Target, a LysR substrate binding domain from Eubacteriales: MLGEDSLALGFVCGDYEGAVNKVLVKQDKAYIVSKYTIDIDKLLQMQRIDYKSNYKSIEILNKCRNERYKENQHKGMFSGYIDFAWKLIDKGLGYTTCFLADEFKNKYNLELYSLLDSRGKNITRNTWFIYSKTKKFNKIEEEFIKFIQDKMISI

Starting nanobody, numbered sequentially along its chain: QVQLVESGGGLVQAGGSLRLSCAASGSVSISYFAGWYRQAPGKQREVVATSFTGRNTNYADSVKGRFTISRDNDKNTVDLQMNNLKPEDTADYYCRANPGLTRSGELDYWGQGTQVTVSS

Here is the predicted structure of the unmutated complex.
């Protein structure tokens, strides 16, 4: 990966280490998704369907699974993109875990279970707007930064 | 309608025991996630014990070995057995249940609380 401070400003998912200011832009919550009501005690015995996702999301979900179940888990069946995973789940072929935005539409009317950490808090994936603490920004960049800051106040 | 009702709180001497019970009514399931939380005067609410389906239980360090959470899915209750109570355990105790989401959004239920006071 590139070194710290390689980004002047931008949007990142998950933690970014560097001399940057951060503004929270979006917070998605994790869910277990299945066709039918599931016996959570037997989740490790069910077919997990995996899908293409970014490294940070995979890391968060794997950490949560390992911590909560405290057992090694088999790799899931890889379905490619998440839309295909949902179709497979809708056919009753397994379950998945994924992050969903508040505005998500559950078109297959699938069962959703909040994925919680050991303290009962939602597992989240954060998207941050970051901008360098050290770079001098031009007028347009400064206005953009201010626009993002003002827009995210309501979050 | 009240969906979670705590009971069993009260005044107890240090070193004593209490059993808190949380009865979930009607459509509120405790089979996925339930937990006990507490809030002392002037402090933020903190987790005491959590129970996921099966034997996945977790405890705050301050109560490990003294408190035990248990569920009865048939009675739809979640209990907290508190032994060797200390004055610092004095707080309002709250039951929480999350039966999971069935469509969109999160369903999360809290009781009104039961007071526990531990005198020295």

None of these binders has been made or tested; all structures and binding effects are computed predictions.

## Design 1

The binder takes three substitutions: Phe52 to Trp in CDR2, and Asn98 to Leu and Thr102 to Asp in CDR3. Phe52 packs against target Arg68, Leu116 and Asp117, Asn98 meets target Leu116, and Thr102 grazes target Leu112. The predicted effect is strongly unfavorable. No reliable pose emerges, and no single substitution can be blamed.

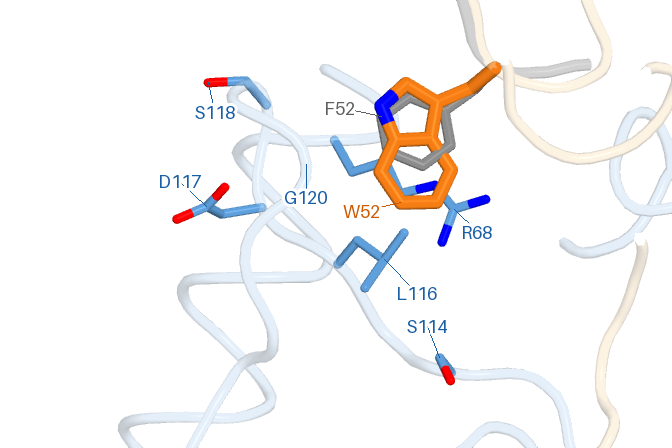
Phe52 to Trp is laid onto the parent's pose near target Arg68, Leu116 and Asp117, with the old side chain gray, the new one orange and the target blue. Each close-up shows one of several predicted models, with close polar atoms joined by dashes; only those that persist from model to model count as bonds in the text.

## Design 2

This design combines Thr53 to Ser, Leu101 to Phe and Glu106 to Leu. Thr53 rests on target Ile40 and Asp41, and Leu101 pairs its backbone with target Leu112. Glu106 forms a salt bridge with target Lys29 and a hydrogen bond with target Asn122. Carrying these substitutions, the modelled complex appears less stable than the parent. Its pose is uncertain. Leucine cannot supply glutamate's polar bonds, but that is only one possible cause.

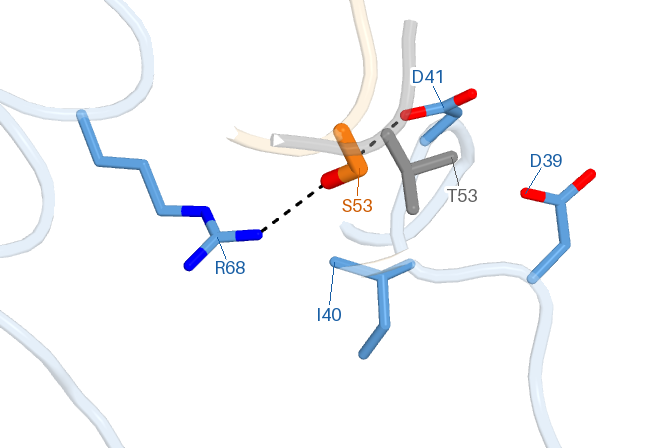
Thr53 to Ser is shown near target Ile40 and Asp41.

## Design 3

Ser31 to His alters a CDR1 residue with no steady target contact. The variant is predicted to bind more tightly than the parent and replaces it. His31 finds no steady partner either, so any benefit seems indirect. Binder Phe52 gains target Ser118, and packing against target Tyr113 passes from binder Tyr32 to Leu101.

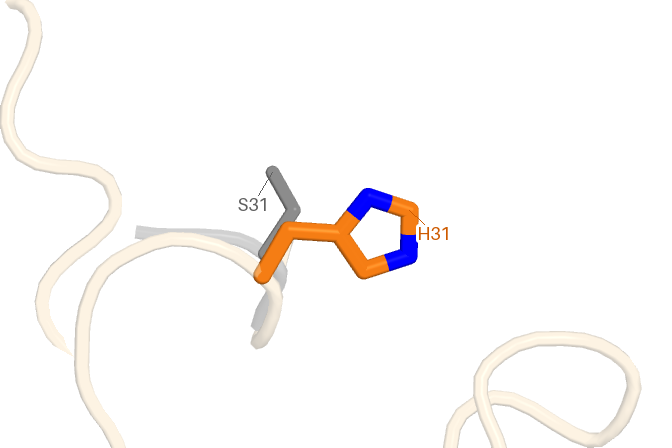
Ser31 to His is shown with no target residue close enough to draw.

## Design 4

Tyr32 to Ser removes a CDR1 ring that packs against target Ile40, Ser114 and Leu116 and hydrogen-bonds to the Ser114 backbone. Here, predicted binding worsens. Serine keeps only Ile40, probably because it is too short to span these residues. CDR3 also rearranges: Gly100 and Thr102 lose backbone bonds to the target, while Leu101 gains one.

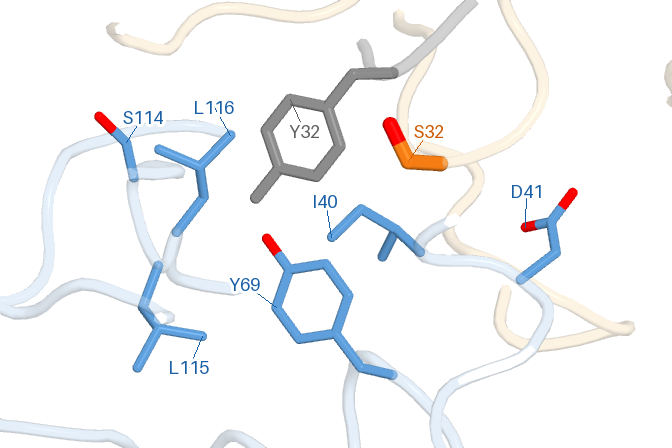
Tyr32 to Ser is shown among target Ile40, Ser114 and Leu116.

## Design 5

Asn58 to Ser in CDR2 accompanies Glu106 to Arg. Asn58 lies against target Ser118, while Glu106 has no steady contact in this parent's model. The computed effect on binding is strongly negative. The binder cannot be placed with confidence. Arginine might be repelled by target Lys29, the glutamate's earlier partner, though the shorter residue 58 could also matter.

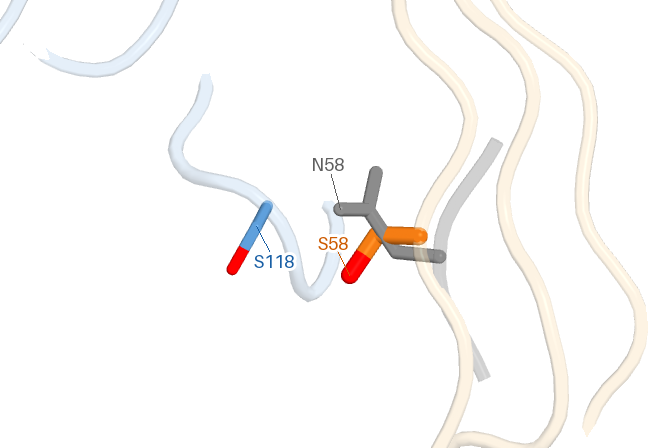
Asn58 to Ser is shown beside target Ser118.

## Design 6

The substitutions are Phe52 to Tyr, Asn56 to Asp and Glu106 to Leu. Phe52 contacts target Arg68 and Leu116 through Ser118, Asn56 only brushes that arginine, and Glu106 has no steady partner. Following these changes, the complex shows impaired predicted binding. With no dependable pose, there are no new contacts to explain it.

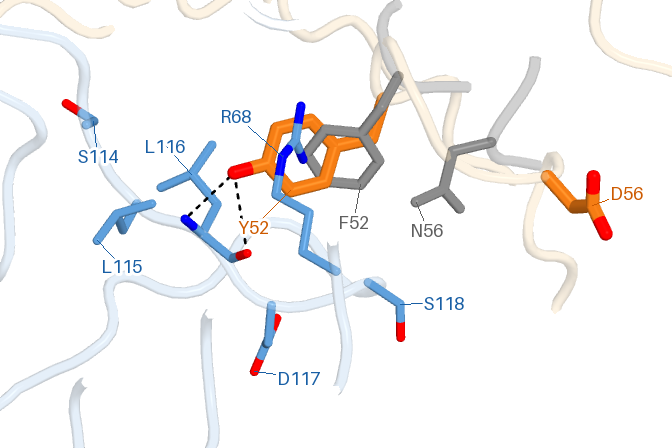
Phe52 to Tyr and Asn56 to Asp are shown near target Arg68 and Leu116 through Ser118.

## Design 7

Thr53 to Ser and Gly54 to Ser in CDR2 join Thr102 to Asp. Thr53 packs against target Ile40, while the backbones of Gly54 and Thr102 bond to target Asp41 and Leu112, respectively. The prediction is favorable, and this design becomes the parent.

Ser53 now hydrogen-bonds to target Asp41, a natural pairing of hydroxyl and carboxylate. Ser54 and Asp102 make no steady contacts, and binder Leu101 takes over the backbone bond to target Leu112. The serine's bond may help, but the credit belongs to the set.

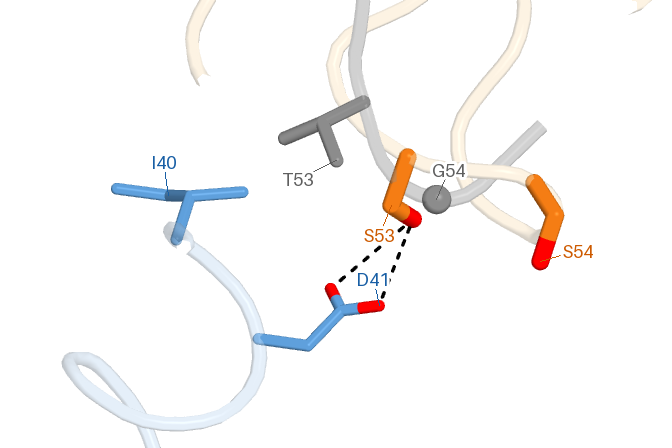
Thr53 to Ser and Gly54 to Ser are shown beside target Ile40 and Asp41.

## Design 8

Ser104 to Gly trims a CDR3 residue that has no steady hold on the target. With glycine, the modelled complex appears about as stable as the parent, which is retained. Gly104 also lacks contacts, but the pose shifts. Binder Asn56 gains target Arg68, binder Arg96 adds contacts with target Arg119 and Gly120, and Leu101 loses its backbone bond. These changes may offset one another.

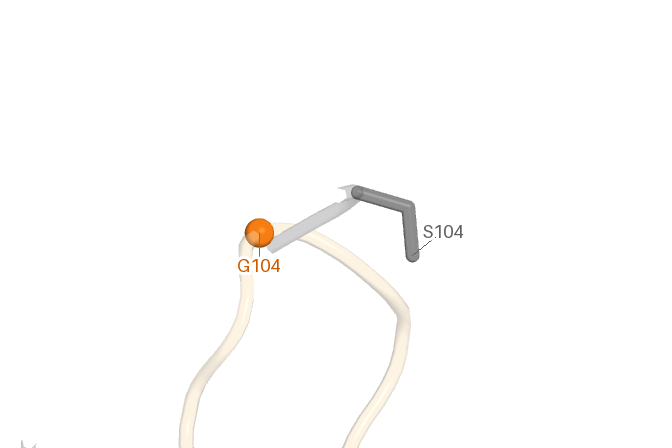
Ser104 to Gly is shown with no target residue within drawing range.

## Design 9

Asn98 to Tyr puts an aromatic ring where a small CDR3 amide touches target Leu116. The variant is expected to bind far less tightly than the parent. No convincing pose is found. Design 1 also lost its pose with a larger, less polar residue here, so the site may need something compact and polar.

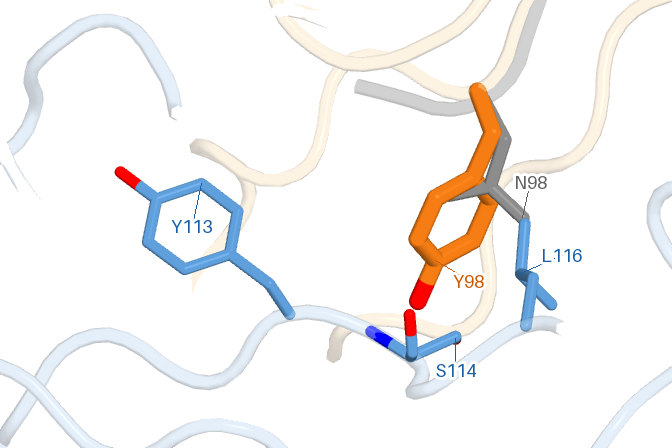
Asn98 to Tyr is laid onto the parent's pose near target Tyr113, Ser114 and Leu116.

## Design 10

Phe33 to Trp enlarges a CDR1 ring lying against target Leu116 and Gly120. In the prediction, binding worsens. Tryptophan hydrogen-bonds to the backbone of target Ser118 and packs against Arg119 and Gly120, but leaves Leu116. The pose shifts, and framework residues Tyr37 and Val47 both lose target Arg119. The bigger ring seems to win its bond at the framework's expense.

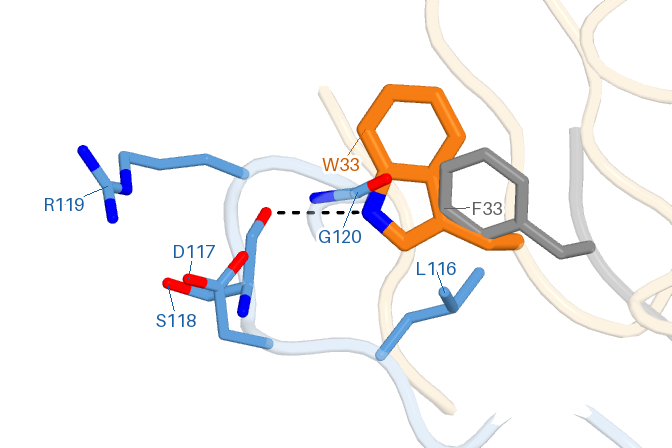
Phe33 to Trp is shown against the target loop from Leu116 to Gly120.

## Design 11

Leu101 to Val and Arg103 to Asn both fall in CDR3. Leu101 packs against target Tyr31 and Leu112 and pairs backbones with the latter; Arg103 has no steady contact. The predicted effect on binding is positive, making this the new parent. Valine preserves leucine's contacts, Asn103 makes none, and binder Tyr32 gains target Ile32. Valine suits strand-like pairing, but the contacts do not reveal which substitution helps.

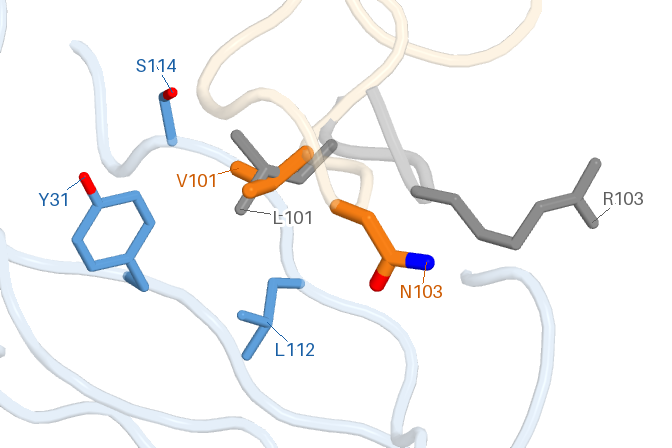
Leu101 to Val and Arg103 to Asn are shown with target Tyr31, Leu112 and Ser114.

## Design 12

This design carries Asn56 to Tyr, Val101 to Leu and Leu107 to Asn. Asn56 touches target Ile40, Val101 holds target Tyr31 and Leu112, and Leu107 has no steady partner. Following these substitutions, the complex shows weaker computed binding.

In a shifted pose, Tyr56 reaches target Arg68 and Tyr69, and Asn107 bonds to target Ser114. Leu101 moves to target Glu111 and Tyr113, giving up the backbone pairing, and binder Glu106 loses its salt bridge. Those losses probably outweigh the gains.

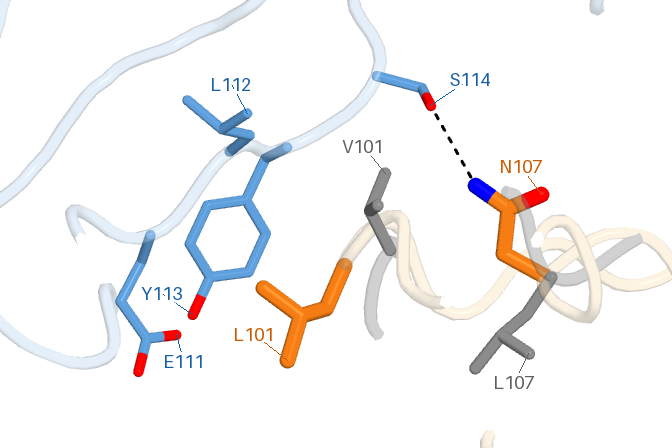
Val101 to Leu and Leu107 to Asn are shown near target Glu111 through Ser114, with the parent laid onto the new pose.

## Design 13

Val101 to Leu, at the contact with target Tyr31 and Leu112, comes with Ser104 to Gly and Leu107 to Asn, both at positions without steady contacts. The predicted result is unfavorable. Leu101 again moves to target Glu111 and Tyr113, Gly104 stays free, and Asn107 only skims target Ser114. The backbone pairing and salt bridge disappear, suggesting that CDR3 displacement is costly even with Asn56 intact.

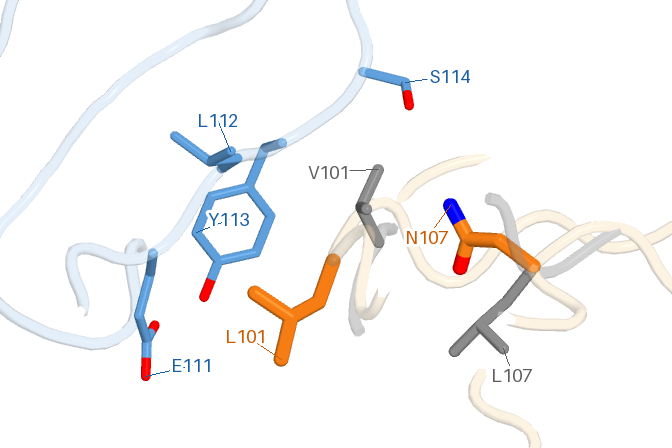
Val101 to Leu and Leu107 to Asn are shown by target Glu111 through Ser114, with the parent superposed on the new pose.

## Design 14

Asn56 to Tyr, Val101 to Leu and Ser104 to Gly are combined. In the parent, Asn56 meets target Ile40, Val101 meets target Tyr31 and Leu112, and Ser104 has no steady partner. Carrying all three, the modelled complex appears less stable. Tyr56 packs against target Arg68 and Ser118, and Gly104 remains free. Leu101 slides to target Glu111 and Tyr113, and the same two CDR3 bonds go. As in designs 12 and 13, new bonds from binder Ser54 to target Asp41 apparently fail to compensate.

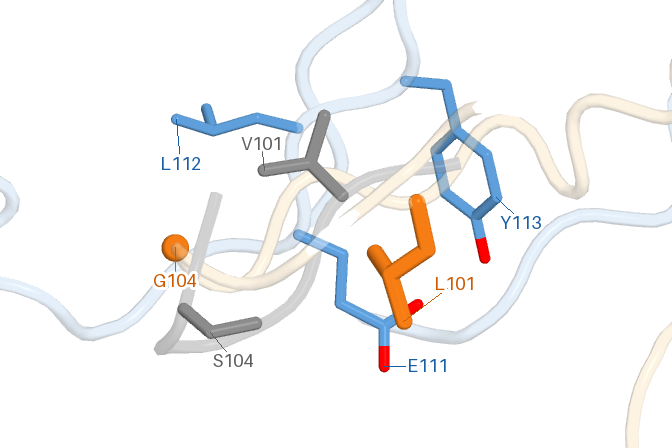
Val101 to Leu and Ser104 to Gly are shown near target Glu111 through Tyr113, with the parent overlaid on the new pose.

## Design 15

Val101 to Leu is made alone, where valine packs against target Tyr31 and Leu112 and bonds to the Leu112 backbone. The variant is predicted to bind about as tightly as the parent, which stays. Leucine keeps all these contacts, so it alone does not explain the losses in designs 12 to 14. The result also suggests that Arg103 to Asn contributes to design 11's gain, despite making no steady contact.

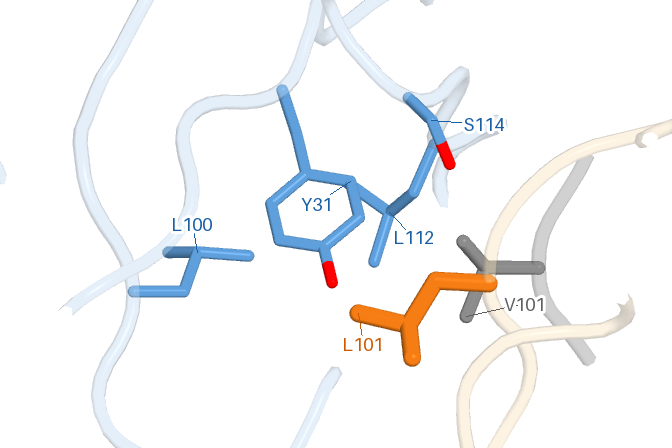
Val101 to Leu is shown with target Tyr31, Leu112 and Ser114.

## What the predictions favor

The best binder is design 11: QVQLVESGGGLVQAGGSLRLSCAASGSVSIHYFAGWYRQAPGKQREVVATSFSSRNTNYADSVKGRFTISRDNDKNTVDLQMNNLKPEDTADYYCRANPGVDNSGELDYWGQGTQVTVSS

It carries Ser31 to His, Thr53 to Ser, Gly54 to Ser, Leu101 to Val, Thr102 to Asp and Arg103 to Asn. Its predicted binding is far better than the starting nanobody's, with moderate confidence in the modelled interface.

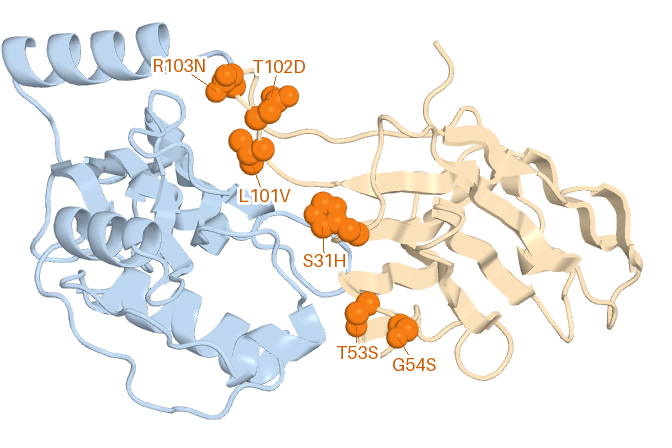
The final complex shows the target in pale blue, the binder in pale orange and the substituted side chains as orange spheres.

The predictions favor aromatic binder residues around target Ile40 and Tyr113 through Gly120. Tyr32 supplies both packing and a bond to the target's Ser114 backbone, while Phe33 and Phe52 flank target Leu116. Binder Tyr37, Val47 and Thr50 hold the target loop at Ser118 and Arg119, and binder Arg96 bonds to its Gly120 backbone.

In CDR3, the models favor a compact Asn98, valine or leucine at 101 with its backbone paired to target Leu112, and an acidic Glu106 facing target Lys29. Elsewhere they favor His31, which touches target Thr37 in the final model, and a small hydroxyl at 53 facing target Asp41, although Ser53 is never tried alone.

The clearest substitutions to avoid are Tyr32 to Ser, Phe33 to Trp and Asn98 to Tyr. Replacing Phe52, Asn56 or Glu106 also fares poorly, though only in combinations. Added contacts appear to be a poor trade when they displace CDR3 or pull the framework off target Arg119.